# Shaping a minibinder against a YolD-like protein

The target is a YolD-like family protein from Paenibacillus, possibly a single domain of it. Its binding site spans helices, strands and a short loop, mixing hydrophobic side chains with charged and polar ones.

Target sequence: MAAVPKPSKSKQTENIRPKLDEFTQEEIAEKLREAQESHKPIFISAWRREPFKGEVIELDGQTQRIHIRRGYDDTVKIPFKDILKVDDPGE

The starting minibinder, 90 residues long: SNRRIERVQRELVRYARRGGNAEIVEEIVSLIERARAGEMGLYNAKFFATVGIEKLFGKGTPEARRAERILRRAIRAIRENQREEAAAAQ

Backbone model:
């Protein structure tokens, strides 16, 4: 028997990646491509992460990640599949 | 269904080569092959392949739109094949 129930397994069950419908997927994809070209900040909601504001600086197919600059020397790399929503800043 | 995927993929590659950047074409091929092998989800593959197409032809151009239509057909064919394989595995 397992000596102790694994809390992380319980959290993984409660924190299952939301499934996105096809319309939502297309909307996210278009907004990310537009944001990179426009250099306009966006507000991003990602799985298991607090929503945040930033500028898309790279759509990296090699790693399947979106590089988002939040400030000076503050760039995060988010797996594309983790992005749940993209809004205009101020939402 | 595997033959249909290969046919559409060849059509995509042949068309994408018109963009004049073999390295980007190779990246698009890699994304499609990883998706076929189950190493990458179709949503991811479609997104990053579209990014590659736009680098080749420019966003919003007739050439990019045509390549994106071919890509959509390829993604649909792969999805259909995966559904058939899943059903057969029961």
């Amino acid at each position: 028997m397992a000596a102790v129930p694994k809390p992380s397994k319980s959290k993984q069950t409660e924190n299952i990646r939301p499934k996105l419908d096809e319309f939502t997927q297309e909307e996210i994809a278009e907004k990310l491509r537009e944001a990179q070209e426009s250099h306009k900040p966006i507000f991003i909601s990602a799985w298991r992460r607090e929503p945040f504001k930033g500028e898309v600086i790279e759509l990296d197919g090699q790693t399947q990640r979106i590089h988002i600059r939040r400030g000076y020397d503050d760039t995060v790399k988010i797996p594309f599949k983790d992005i749940l929503k993209v809004d205009d800043p101020g939402e | 269904s595997n033959r249909r995927i290969e046919r559409v993929q060849r059509e995509l590659v042949r068309y994408a080569r018109r963009g004049g950047n073999a390295e980007i074409v190779e990246e698009i091929v890699s994304l499609i092959e990883r998706a076929r092998a189950g190493e990458m989800g179709l949503y991811n593959a479609k997104f990053f392949a579209t990014v590659g197409i736009e680098k080749l032809f420019g966003k919003g151009t007739p050439e990019a739109r045509r390549a994106e239509r071919i890509l959509r057909r390829a993604i649909r064919a792969i999805r259909e094949n995966q559904r058939e394989e899943a059903a057969a595995a029961q």

All structures and binding effects here come from model predictions, so experiments might tell a different story. Each design is made from the baseline, the best binder so far, and compared with it.

## Helix 3 and the hydrophobic patch

What does leucine in place of Phe47, on the binder's third helix, do?

Prediction: It impairs binding. Phe47 lies against the target's Ala29, Leu32, Arg33, Leu59, Ile66 and Phe80. Leucine is still hydrophobic but no longer reaches Leu32, Leu59 or Ile66, which probably explains the cost. Neighboring contacts shift too, with binder Tyr43 and Asn44 losing their hydrogen bonds to the target.

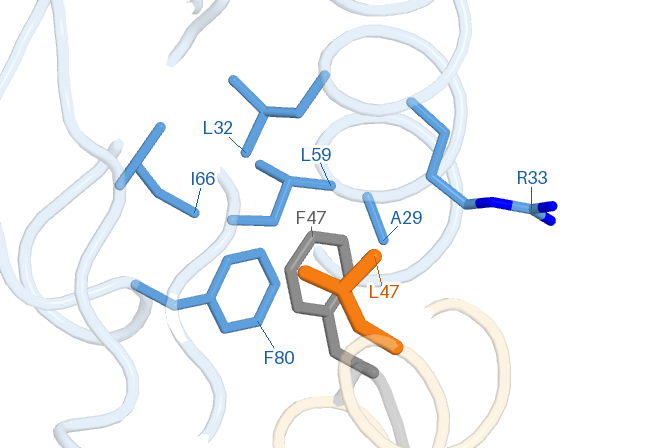
Leucine (orange) in place of binder Phe47 (gray), with target residues (blue) including Leu32, Leu59 and Ile66. In every panel, a dashed line is a polar contact in that particular model; the discussion ignores those that don't recur across predictions.

How about valine in place of Phe47?

Prediction: The calculation strongly disfavors it. No reliable bound arrangement emerges, so there are no new contacts to inspect. In this background, valine may be too short to cover the patch beneath the ring.

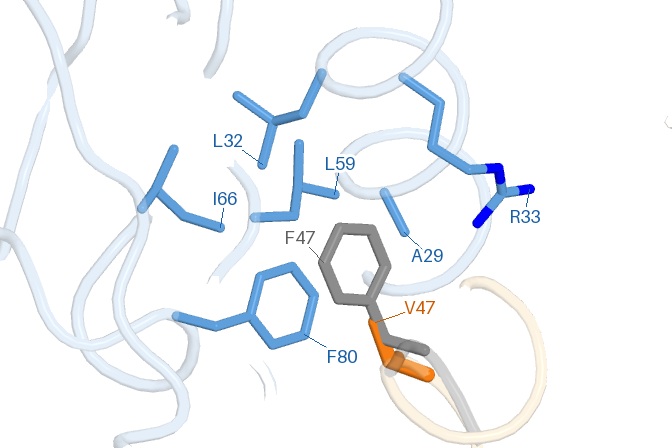
Valine in place of binder Phe47, with target Ala29, Arg33 and Phe80.

Next door, what follows from leucine in place of the binder's Phe48?

Prediction: Binding is expected to diminish sharply. Phe48 rests on target Leu59, Asp60, Gly61, Gln64, Ile66 and Phe80, whereas the leucine variant cannot be placed with confidence. A broad, flat ring may suit this strand-and-loop surface better than a branched chain.

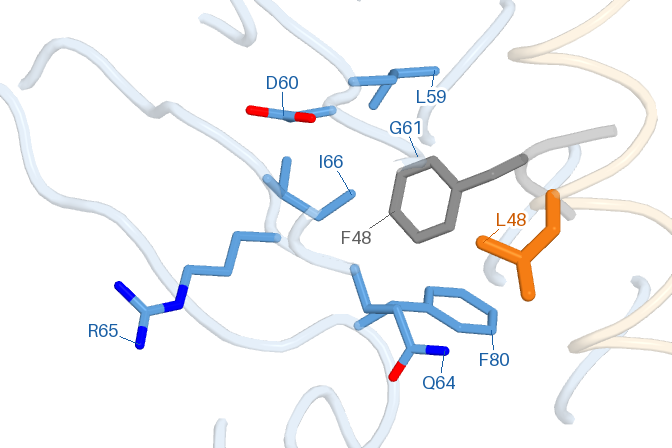
Leucine in place of binder Phe48, with target Leu59, Gly61, Gln64 and Ile66.

## Around the target's loop

What is the effect of aspartate in place of Glu27, on the binder's second helix?

Prediction: Binding is essentially unchanged. Glu27 only grazes target Gly61 and Gln62, so little seems to be lost when the shorter aspartate makes no lasting contact. Binder Arg34 gains a hydrogen bond to the backbone of target Gln62, but the starting design remains the baseline.

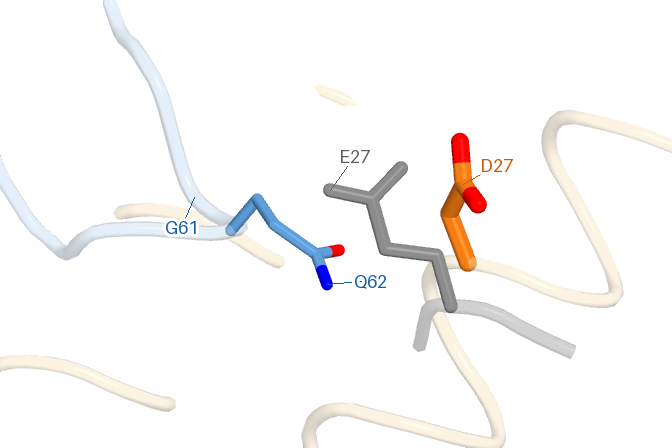
Aspartate in place of binder Glu27, with target Gly61 and Gln62.

And serine in place of the binder's Phe48?

Prediction: This severely impairs binding, and the model finds no convincing complex. Small, polar serine presumably cannot replace the ring's packing against the target's loop and the hydrophobic residues beside it.

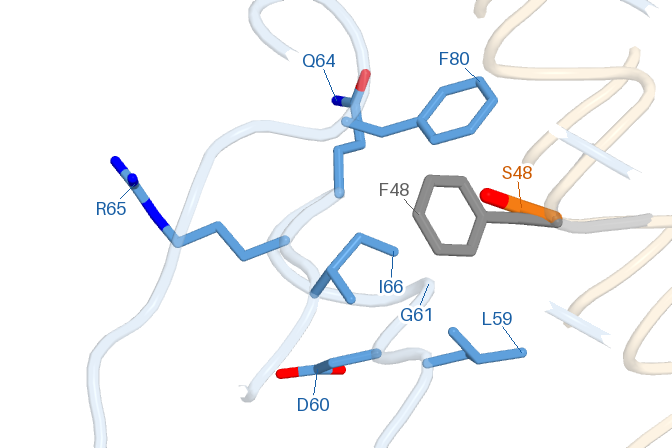
Serine in place of binder Phe48, laid onto the baseline's pose, with target Leu59, Gly61, Ile66 and Phe80.

## The face opposite target Arg33

What happens with isoleucine in place of Val51 on binder helix 3, together with glycine in place of Lys59 in the following loop?

Prediction: The pair is heavily disfavored. Val51 touches target Arg33 and Leu59, while binder Lys59 forms a salt bridge with target Glu30 and lies against Glu37. The variant has no dependable binding position. Crowding, a lost charge pair or a floppier loop could each contribute, and the two substitutions cannot be judged separately.

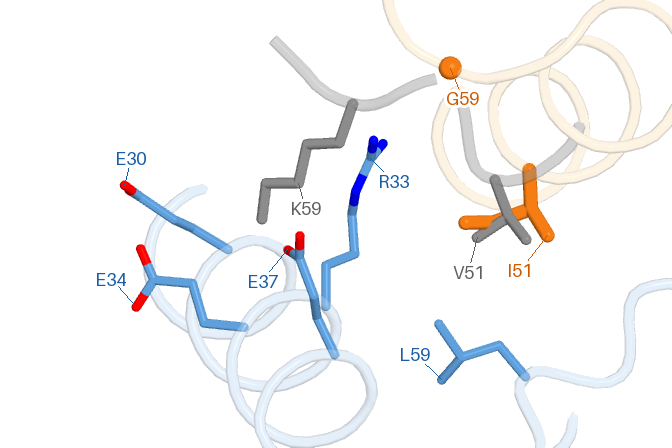
Isoleucine and glycine in place of binder Val51 and Lys59, with target Glu30, Arg33, Glu37 and Leu59.

How does the binder fare with leucine in place of Phe47 plus serine in place of Thr50, a helical turn away?

Prediction: Binding diminishes. Ser50 hydrogen-bonds to target Arg33, which threonine simply leans on, but Leu47 misses target Leu32 and Ile66. Leucine alone is also disfavored, so the new hydrogen bond apparently does not make up for the lost packing.

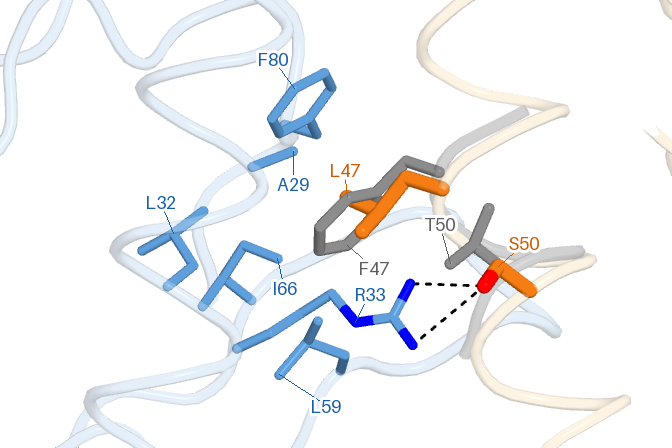
Leucine and serine in place of binder Phe47 and Thr50, with target Leu32, Arg33 and Ile66.

What about isoleucine in place of the binder's Phe47?

Prediction: It greatly impairs binding, leaving the bound arrangement uncertain. This baseline seems to rely on the ring's reach from target Ala29 across to Ile66, since all three aliphatic replacements fall short.

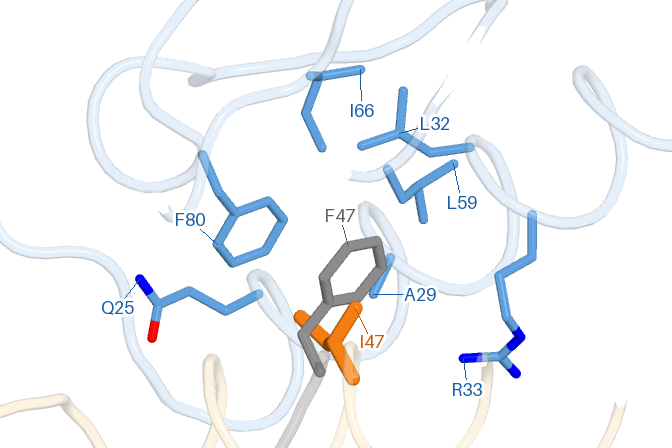
Isoleucine in place of binder Phe47, with target Ala29, Leu32, Ile66 and Phe80.

## Along target Gly61, Gln62 and Gln64

What does glutamate in place of Asn44, early in binder helix 3, bring?

Prediction: It improves binding, and this design becomes the baseline. Asn44 hydrogen-bonds to target Gln64; the longer glutamate instead packs against both Gln64 and Phe80. Binder Leu31 and Arg34 also engage target Gln64, and binder Glu23 hydrogen-bonds to target Gln62. The gain may come from this wider engagement, despite lost contacts with target Gln25 and Leu59.

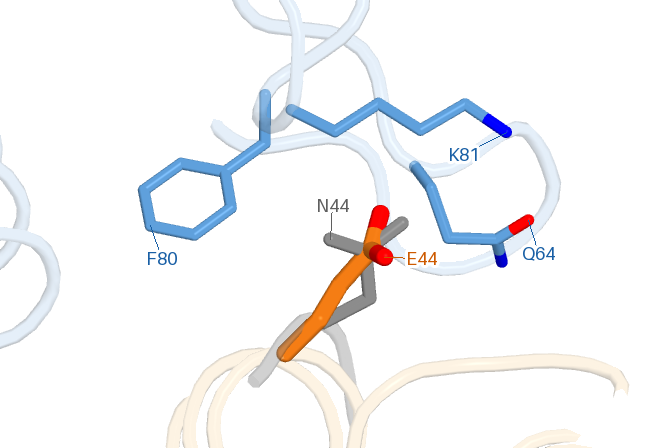
Glutamate in place of binder Asn44, with target Gln64, Phe80 and Lys81.

With Glu44 in the binder, how does aspartate in place of Glu27 compare?

Prediction: The calculation disfavors it. In this baseline, Glu27 sits against target Gly61 and Gln62, and aspartate keeps only Gln62. The charge is the same, so the shorter reach probably matters now that there is a real contact to lose.

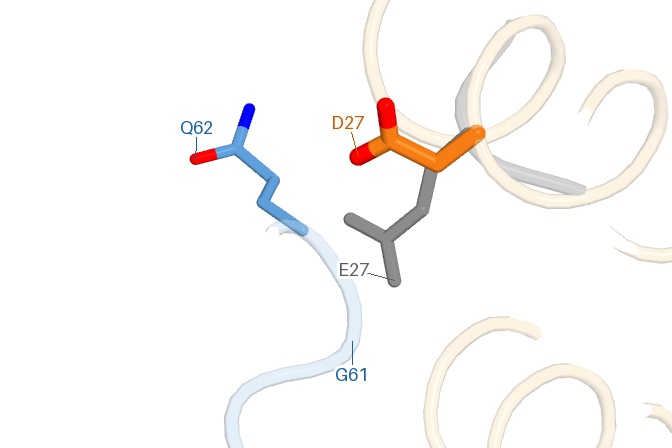
Aspartate in place of binder Glu27, shown with Gly61 and Gln62 of the target.

What comes of pairing leucine in place of Phe47 with phenylalanine in place of Gly52, both on binder helix 3?

Prediction: Together they boost binding, and both enter the baseline. Leu47 gives up contact with target Leu59, but Phe52 covers target Gly61 and Gln62, where glycine offers no side chain. Binder Glu23 and Glu27 loosen their hold on that loop, while salt bridges form from binder Glu44 to target Lys81 and from binder Arg83 to target Glu22. The new ring is a plausible source of the gain, though it is never tested alone.

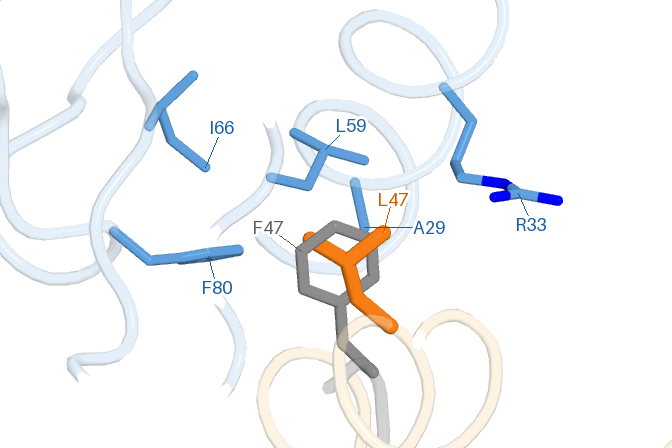
Leucine in place of binder Phe47, with target Ala29, Arg33, Leu59 and Phe80.

## The polar rim

What changes with arginine in place of Lys59 in the binder's loop?

Prediction: Binding stays about level, and lysine is kept. Here lysine forms a salt bridge with target Glu37 but also sits near the like-charged target Arg33. Arginine merely brushes Glu37, so lost attraction and relieved repulsion may roughly cancel.

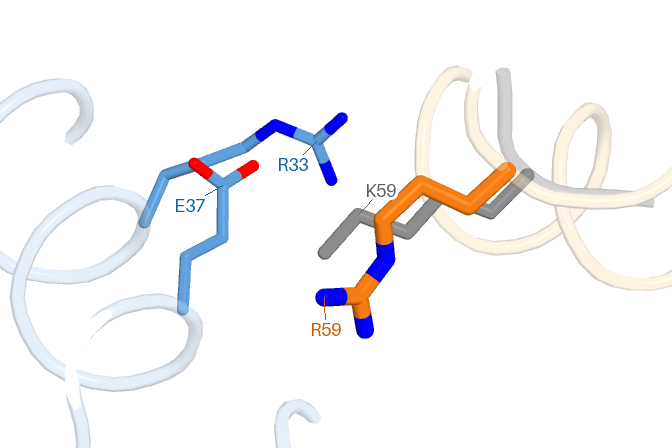
Arginine in place of binder Lys59, with target Arg33 and Glu37.

How does serine in place of the binder's Glu27 fare?

Prediction: The calculation has no real preference, and Glu27 stays. Either side chain makes only glancing contact with target Gln62. With binder Phe52 covering the loop, position 27 appears to matter little in this baseline.

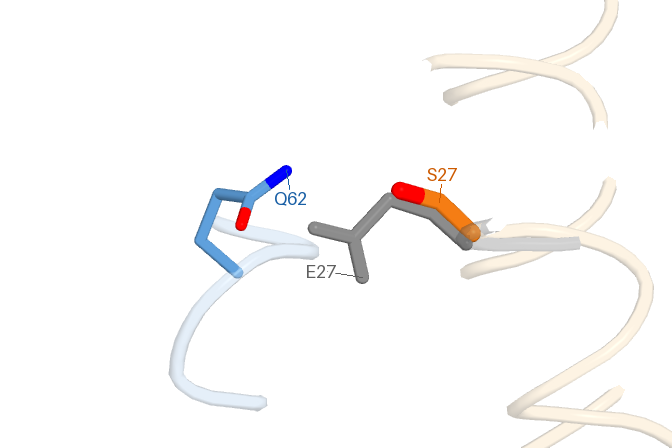
Serine in place of binder Glu27, with target Gln62.

What about valine in place of Tyr43, near the start of binder helix 3?

Prediction: The substitution is favored and joins the baseline. Valine keeps tyrosine's contacts with target Glu22, Gln25 and Glu26 and adds Phe80. Binder Lys46 pairs with target Glu26, and binder Glu27 hydrogen-bonds to target Gln62, although the salt bridges from binder Glu44 and Arg83 disappear. A compact side chain may let the helix settle more snugly.

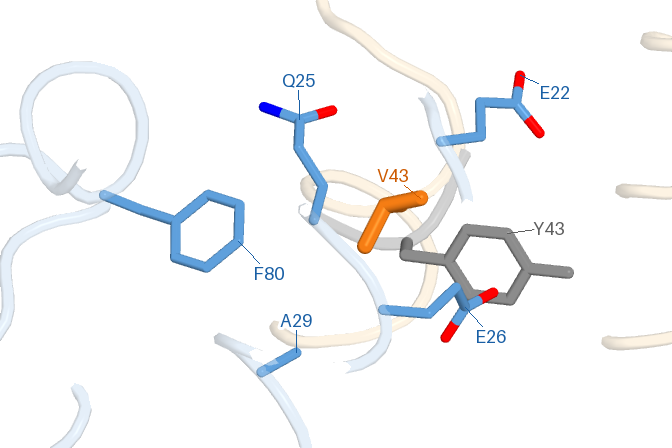
Valine in place of binder Tyr43, with target Glu22, Gln25, Glu26 and Phe80.

## Between target Ala29 and Phe80

What is the effect of tryptophan in place of the binder's Leu47?

Prediction: Binding diminishes steeply. Tryptophan still touches target Ala29 and Arg33 but loses Phe80. Binder Val43 also parts from target Phe80, and binder Lys59 stops packing against target Glu37, suggesting that the double ring is too bulky and displaces its neighbors.

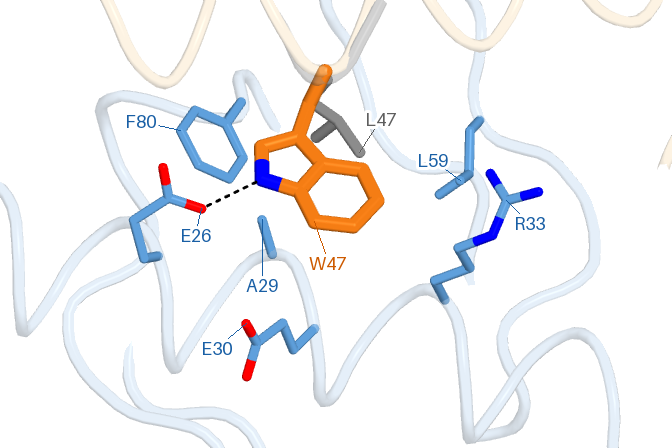
Tryptophan in place of binder Leu47, with target Ala29, Arg33 and Phe80.

And isoleucine in place of Leu47?

Prediction: Binding is much the same, so leucine remains. Isoleucine keeps target Ala29 and Arg33 and trades Phe80 for Leu59. The same residue is strongly disfavored in the starting binder, so the intervening substitutions may have made the interface less dependent on this position.

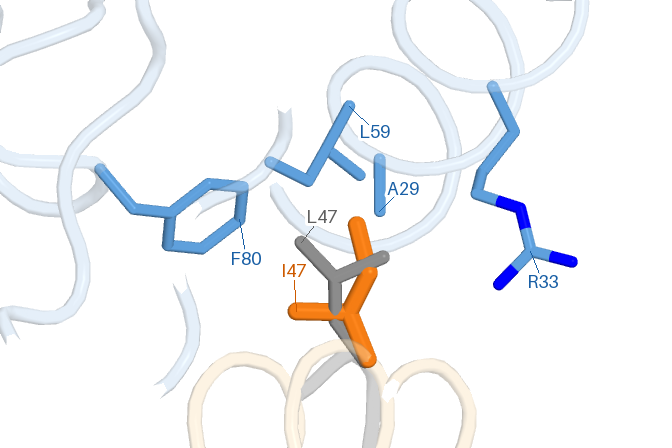
Isoleucine in place of binder Leu47, with target Ala29, Arg33, Leu59 and Phe80.

## The whole interface

The best design carries valine in place of Tyr43, glutamate in place of Asn44, leucine in place of Phe47 and phenylalanine in place of Gly52. It is predicted to bind far better than the start, and its interface is modelled with confidence.

Its sequence: SNRRIERVQRELVRYARRGGNAEIVEEIVSLIERARAGEMGLVEAKLFATVFIEKLFGKGTPEARRAERILRRAIRAIRENQREEAAAAQ

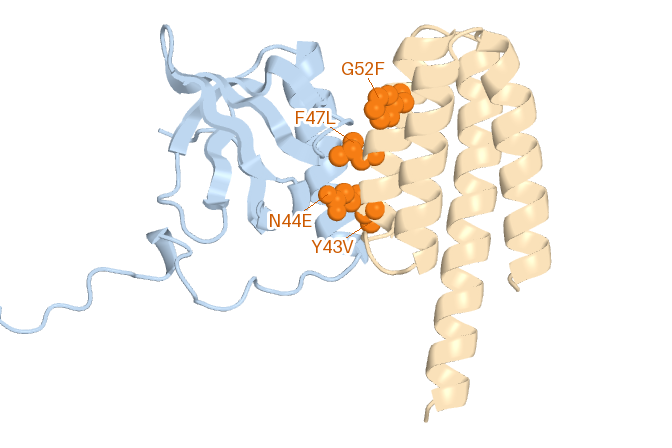
The final complex, with the target pale blue, the binder pale orange and side chains that differ from the start as orange spheres.

Against this target, the predictions favor a hydrophobic face on binder helix 3. They prefer phenylalanine at 48, over target Leu59, Ile66 and Phe80, and a second phenylalanine at 52, against the target's loop, paired with a medium-sized leucine or isoleucine at 47. In the starting background, position 47 does best with phenylalanine. Compact valine at 43 and longer glutamate at 44 complete the packing around target Phe80.

Polar partners surround this core in the favored model: binder Glu27 and Arg34 hydrogen-bond to target Gln62 and Gln64, while binder Lys46, Glu54, Lys59 and Arg79 pair with target Glu26, Arg33, Glu37 and Glu22, respectively. Most of these are not tested individually.

The calculations argue against shrinking binder Phe48, putting tryptophan at 47, trimming Phe47 without support elsewhere, or combining isoleucine at 51 with glycine at 59. At positions 27 and 47, what they favor depends on the rest of the interface, so a substitution is worth reassessing whenever its surroundings change.